# Side-chain swaps in a minibinder against a Pseudomonas lipoprotein

The starting design, a 66-residue minibinder, lay against its target, the lipoprotein SmpA/OmlA domain-containing protein of Pseudomonas sp. ICMP 460.

Target sequence: MLVLTGCSVIERVATLMAFGDHPVYVKAAEAASIQQDLLAIQQPDRVTPAGGGASQCFDYTLRNKSKTRSFYVAFTETAGVSAYGFSKCAKT

Starting design: DSEEEEELMRKLIKRLIKEVAEYRANRGSKEAERKLRFAVDLVMTFLSEDEGGNFSFFYFFLRLVA

This is the structural model for those sequences.
Amino acid sequence: MLVLTGCSVIERVATLMAFGDHPVYVKAAEAASIQQDLLAIQQPDRVTPAGGGASQCFDYTLRNKSKTRSFYVAFTETAGVSAYGFSKCAKT
Amino acid sequence: DSEEEEELMRKLIKRLIKEVAEYRANRGSKEAERKLRFAVDLVMTFLSEDEGGNFSFFYFFLRLVA
Repeated sequence: MLVLTGCSVIERVATLMAFGDHPVYVKAAEAASIQQDLLAIQQPDRVTPAGGGASQCFDYTLRNKSKTRSFYVAFTETAGVSAYGFSKCAKT
Repeated sequence: DSEEEEELMRKLIKRLIKEVAEYRANRGSKEAERKLRFAVDLVMTFLSEDEGGNFSFFYFFLRLVA
């Protein structure tokens, strides 16, 4: 079990715990959130078109004290949140 | 180490069970739903390499516990 440097699962869980109260995370994780709700909280660093249509993906850099992490929020064509994660938007 | 990971999983599962019970007791509460989603995201982060939320799983999970 050495494909990941030690404590990677513990670090991944710790990251979520460190950012679980961040306004962007909280809004992305709420039921029925839409693109405008995310924009009202914080402007993304980058917006990436997805699926060749109205679908978009927001890239954020979230900060909690000294910690920073990439965070993405992906939206459907109707602007509803479809996915989020502590990484970057998928390349297209 | 595997002992630390097992202890973490037990803690995350206990948290999830608690938040399911709170959600069922407080249906319609946005706070209870938010806490449940966070507990689900923690367990899913532990079980997968993805560090994010899975909307398909969470909505399916809500139908199961509703």

The binder's first two helices covered a largely nonpolar helical stretch of the target, from Val9 to Met17. Binder Asp41 hydrogen-bonded to target Tyr25 and Tyr84, and the loop after helix 2 paired with the target's backbone around Tyr84.

Each round altered the binder and compared it with the best design so far, called the reference. All structures and binding effects here were computed rather than measured.

## Round 1: glutamate 5 to methionine

Honestly, the Met5 mutant looked like a wash in the prediction. In helix 1, Glu5 had rested against target Val9 and Ile10. Methionine kept both and reached Gly6, but a greasier side chain brought no evident benefit.

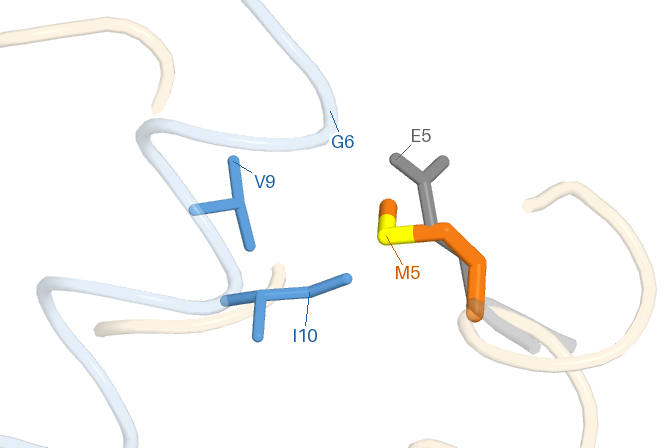
Glutamate 5 to methionine, with the old side chain gray, the new one orange and target Gly6, Val9 and Ile10 blue. Only one of the repeated predictions is pictured each time, with dashes for its possible hydrogen bonds; some don't hold up in repeat predictions, and the text doesn't count them.

## Round 2: glutamate 5 to asparagine

Predicted binding after the swap to asparagine remained comparable. The shorter side chain only grazed target Val9 and Ile10, suggesting that packing here contributed little.

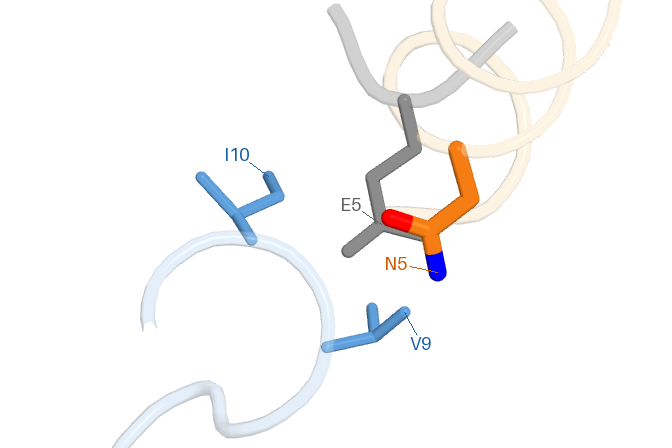
Glutamate 5 to asparagine, beside target Val9 and Ile10.

## Round 3: phenylalanine 38 to tyrosine, tyrosine 59 to phenylalanine

This pair versus the reference was a computed tie. In helix 2, Tyr38 lay against target Leu16, Gly20 and Tyr25, as phenylalanine had. Position 59, in helix 3, lost its faint contact with target Ala31 and Ala32, while binder Arg37 gained a hydrogen bond to target Tyr84.

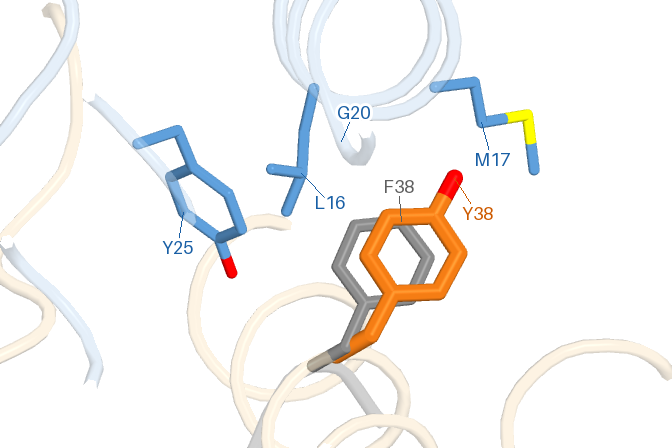
Phenylalanine 38 to tyrosine, among target Leu16, Met17, Gly20 and Tyr25.

## Round 4: arginine 34 to histidine

Histidine at position 34, in helix 2, left modelled binding essentially unaffected. Arginine had brushed target Asp21 and Val26, whereas the ring settled against Tyr25 and Val26, apparently an even trade.

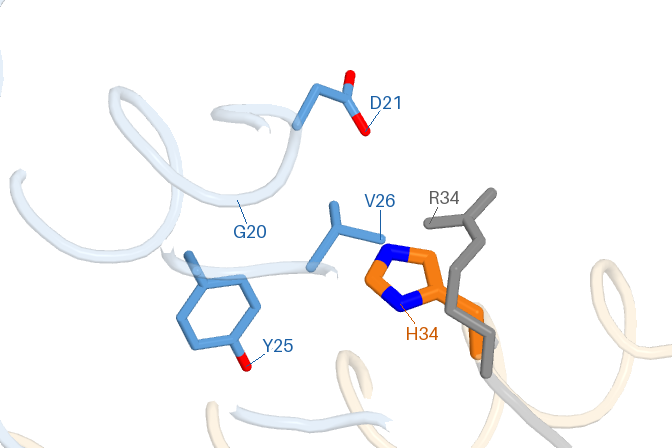
Arginine 34 to histidine, near target Gly20, Asp21, Tyr25 and Val26.

## Round 5: leucine 12 to arginine

This mutant looked like a large step backward in predicted binding. Leu12, in helix 1, had leaned on target Val13; with arginine, the binder could not be placed reliably. Burying a charge against that nonpolar surface was the likely difficulty.

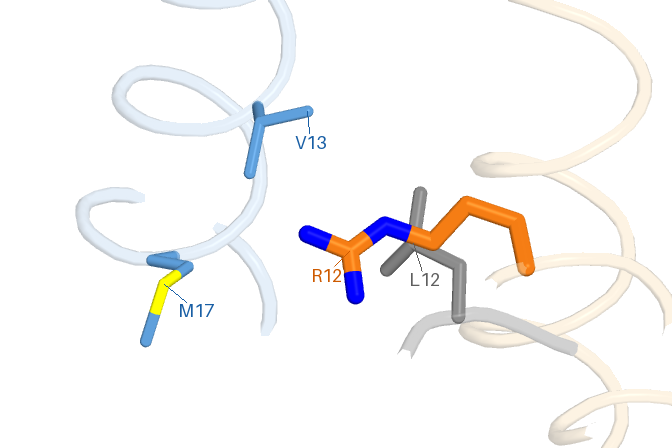
Binder leucine 12 to arginine, with target Val13 and Met17.

## Round 6: phenylalanine 38 to lysine

Predicted binding deteriorated with Lys38. Lysine stayed against target Gly20 and formed a salt bridge with Asp21, but gave up Leu16 and Tyr25. Binder Asp41 also lost its packing against target Tyr84, and Glu51 its backbone bond to target Phe86. An ion pair apparently could not replace the ring's nonpolar contact.

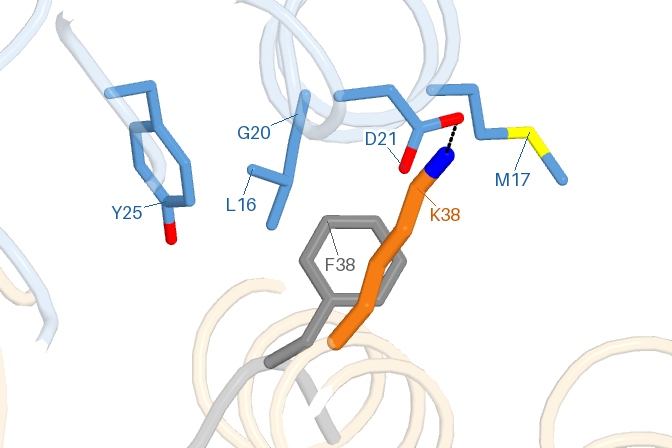
Phenylalanine 38 to lysine, among target Leu16, Met17, Gly20, Asp21 and Tyr25.

## Round 7: leucine 8 to glutamate, leucine 12 to tryptophan

Against this pair, the reference held the predicted advantage. Trp12 still met target Val13, but Glu8, also in helix 1, lost leucine's hold on Ile10 and Val13. Binder Glu51 lost its salt bridge with target Arg69 as well. Either the new charge or the added bulk could have been responsible.

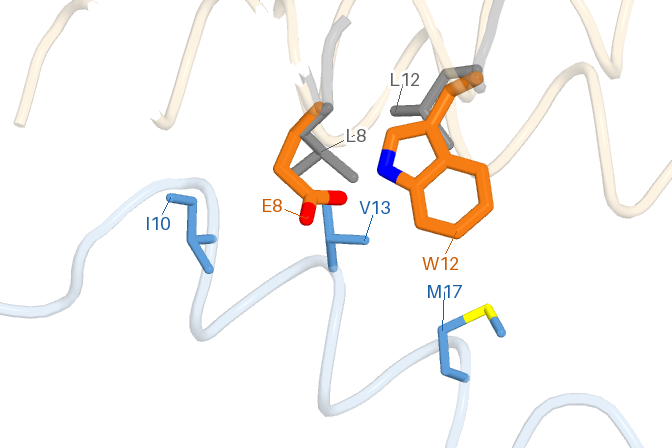
Leucine 8 to glutamate and leucine 12 to tryptophan, with target Ile10, Val13 and Met17.

## Round 8: serine 48 to glycine

Glycine at loop position 48 enhanced computed binding, and the variant became the reference. Serine's backbone hydrogen bond with target Arg12 faded to a light touch, and binder Arg37 left target Ala29. However, binder Gly52 gained a backbone bond with target Tyr84. Glycine's flexibility may have let the loop fit that strand better.

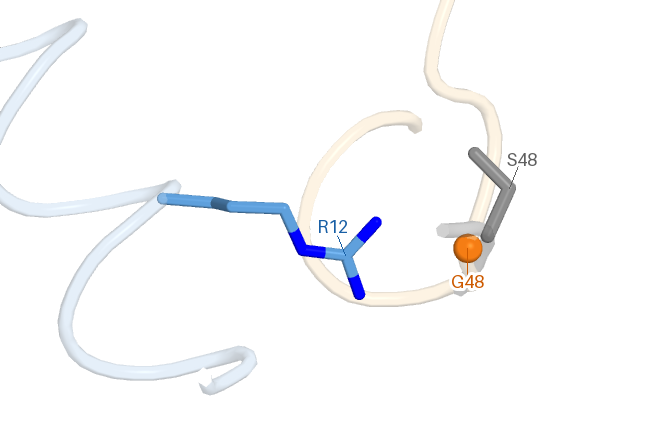
Serine 48 to glycine, beside target Arg12.

## Round 9: phenylalanine 38 to tyrosine

The Tyr38 mutant looked like a step backward in the prediction. The ring still met target Leu16, Gly20 and Tyr25, but binder Arg34 lost a salt bridge with target Asp21. The hydroxyl may have disturbed that neighborhood, although round 3, with a second swap and Ser48 still present, had shown no net cost.

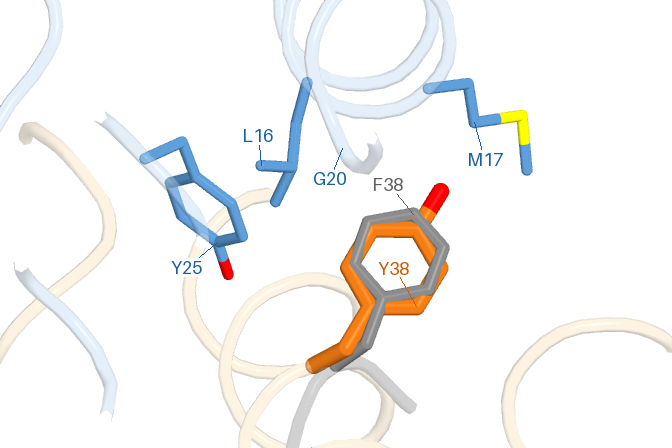
Phenylalanine 38 to tyrosine, with target Leu16, Met17, Gly20 and Tyr25.

## Round 10: aspartate 50 to glutamate

Expected binding with Glu50 remained comparable. The longer loop side chain exchanged a salt bridge with target Arg12 for a hydrogen bond to Tyr72, one polar contact seemingly serving as well as the other.

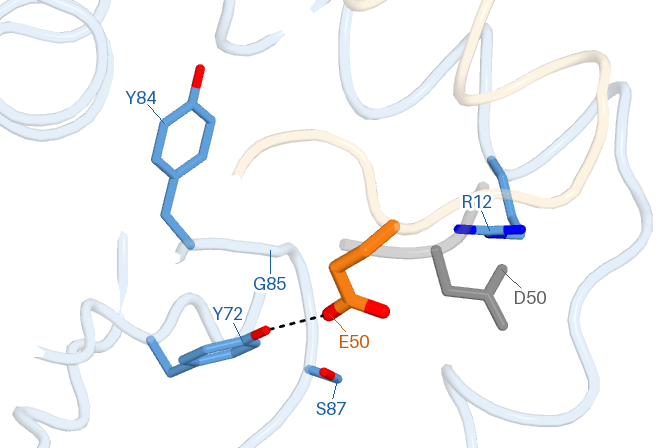
Aspartate 50 to glutamate, near target Arg12, Tyr72, Tyr84, Gly85 and Ser87.

## Round 11: leucine 8 to alanine, phenylalanine 55 to leucine

The computed comparison favored the reference over this pair. Ala8 lost target Val13 and scarcely reached Ile10. In helix 3, Leu55 kept phenylalanine's contacts with target Val81 and Tyr84 and added Ser82. The lost packing at position 8 was a plausible cause, though neither swap was tested alone.

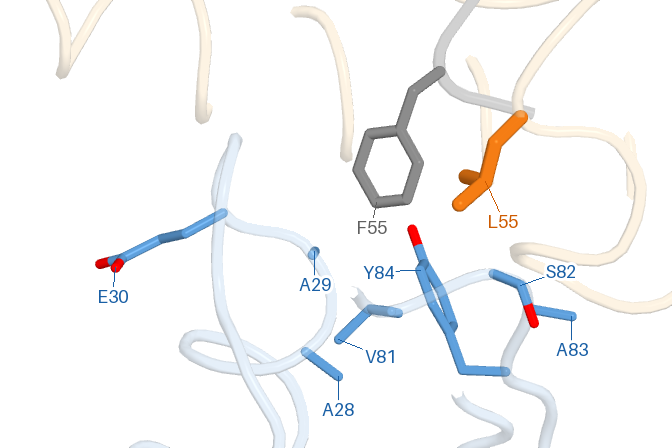
Phenylalanine 55 to leucine, near target Ala28 to Glu30 and Val81 to Tyr84.

## Round 12: glutamate 51 to leucine, phenylalanine 55 to asparagine

Together these swaps enhanced predicted binding and were carried forward with Gly48. Glu51 had touched target Ala83; leucine lay against Tyr84 and took over the backbone bond to it from binder Gly52. Asn55 gave up Tyr84 and only skimmed Val81. Binder Arg37 regained target Ala29, and Thr45 its backbone hydrogen bond with target Arg12. Leucine's nonpolar fit against the tyrosine ring may have helped, but the credit belonged to the pair.

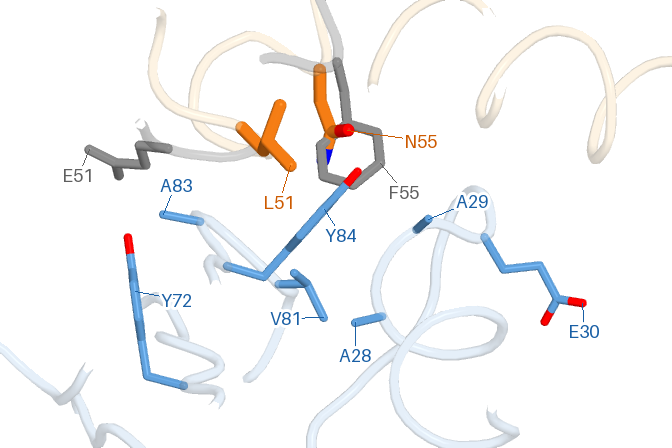
Glutamate 51 to leucine and phenylalanine 55 to asparagine, near target Ala28 to Glu30, Tyr72, Val81, Ala83 and Tyr84.

## Round 13: glutamate 33 to arginine, aspartate 50 to proline

This double mutant looked like a wash in the model. Position 33, in helix 2, lost a marginal contact with target Ala31. Neither Asp50 nor Pro50 engaged the target consistently, so little seemed to be at stake.

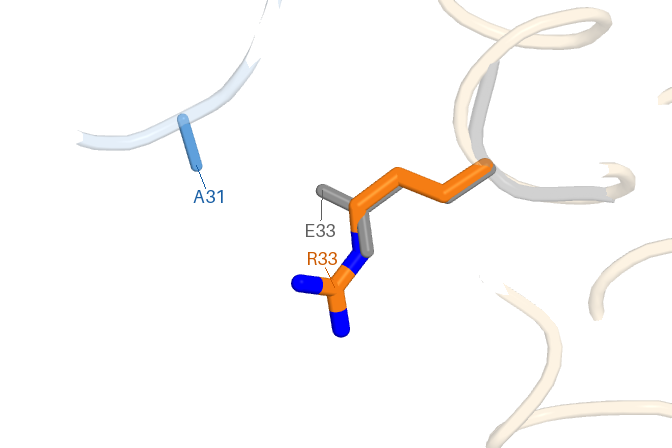
Glutamate 33 to arginine, near target Ala31.

## Round 14: arginine 37 to glutamine

Predicted binding with Gln37 stayed much the same. Both side chains rested on target Ala29 from helix 2, suggesting that the positive charge was dispensable.

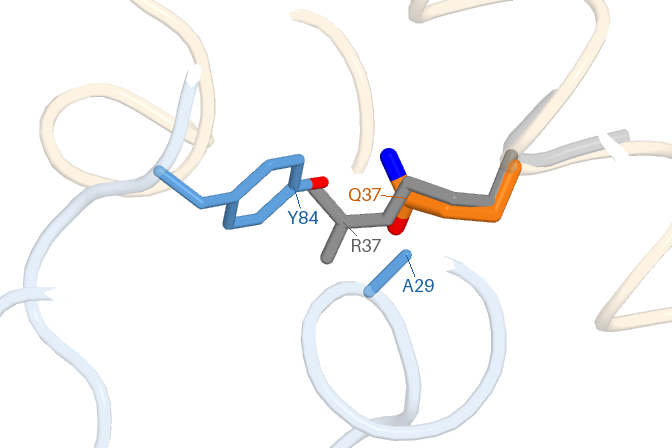
Arginine 37 to glutamine, with target Ala29 and Tyr84.

## Round 15: asparagine 54 to serine

Ser54 versus the reference was a predicted tie. Asparagine had made no lasting contact from this loop position, and serine merely brushed target Ser82.

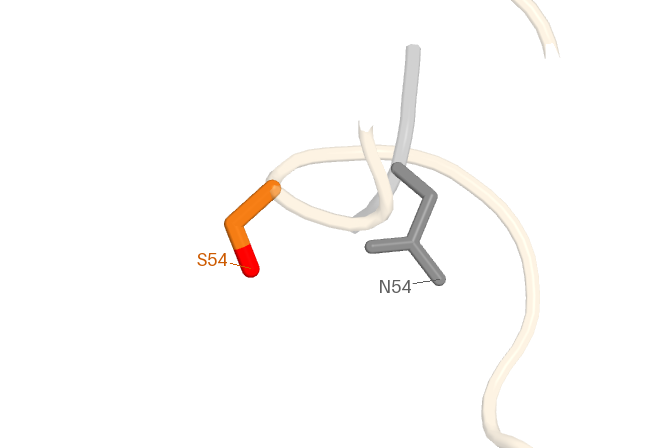
Asparagine 54 to serine, with the old binder laid onto the new pose and no target residue close enough to draw.

## Round 16: glutamate 4 to alanine

Alanine at position 4 left computed binding about unchanged. It lost most of glutamate's contact with target Ile10, which implied that this end of helix 1 bore little load.

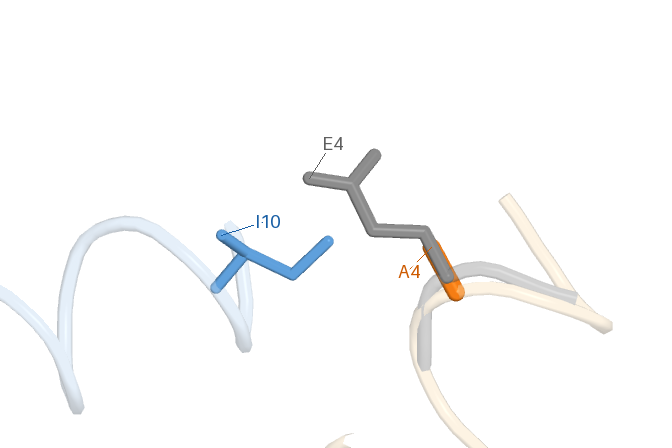
Glutamate 4 to alanine, beside target Ile10.

## Round 17: glutamate 33 to arginine, glycine 53 to asparagine

The prediction made this pair look like an even exchange. Arg33 grazed target Ala31, as glutamate had. In the loop, Asn53 replaced glycine's backbone bond to target Ser82 with packing against Val81, which may have compensated.

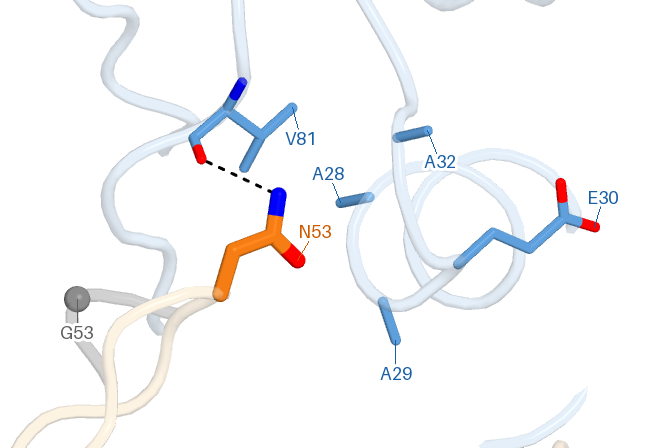
Glycine 53 to asparagine, with the old binder laid onto the new pose, near target Ala28 to Glu30, Ala32 and Val81.

## Round 18: leucine 51 to tyrosine

Modelled binding deteriorated with Tyr51. Leucine's backbone bond and close packing with target Tyr84 dwindled to a glancing contact. Binder Gly53 bonded to Tyr84 instead, and Asn55 to target Val81 and Ser82, suggesting that the larger ring had shifted the loop into a less favorable alignment.

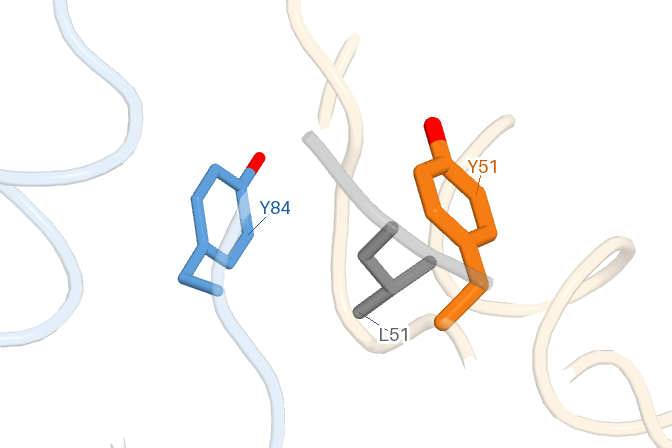
Leucine 51 to tyrosine, beside target Tyr84.

## The resulting design

The best design carried serine 48 to glycine, glutamate 51 to leucine and phenylalanine 55 to asparagine. It was predicted to bind far better than the start, with a confidently modelled interface.

Final design: DSEEEEELMRKLIKRLIKEVAEYRANRGSKEAERKLRFAVDLVMTFLGEDLGGNNSFFYFFLRLVA

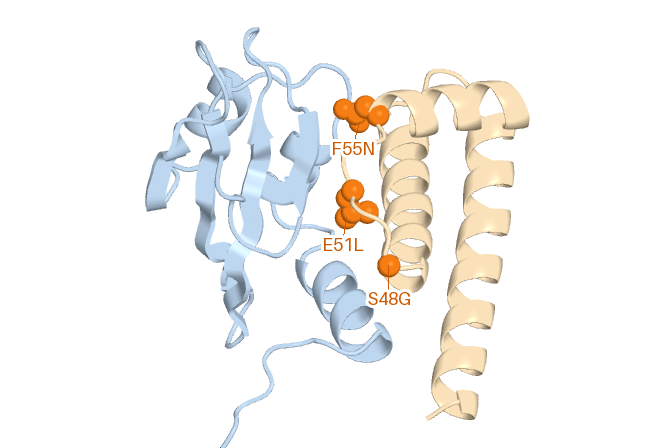
The final complex, with the target pale blue, the binder pale orange and side chains differing from the start as orange spheres.

## What this target wants

The predictions favored nonpolar cover for the target's helical stretch: binder Leu8 and Leu12 against Ile10 and Val13, and Phe38 against Leu16, Met17, Gly20 and Tyr25. Binder Leu42, Thr45 and Phe46 completed that surface, while Asp41 hydrogen-bonded to target Tyr25 and Tyr84, though these four were never varied.

Beside the target's strand, the predictions favored flexible glycine at binder position 48 and leucine at 51, introduced together with asparagine at 55, with the loop backbone bonded to target Ser82 and Tyr84. Binder positions 4, 5, 33, 34, 37, 50, 53 and 54 tolerated the swaps tried.

The predictions argued against a positive charge at binder position 12 or 38, against tyrosine at 51 or, in the Gly48 design, at 38, and, less certainly, against a small or charged residue at 8.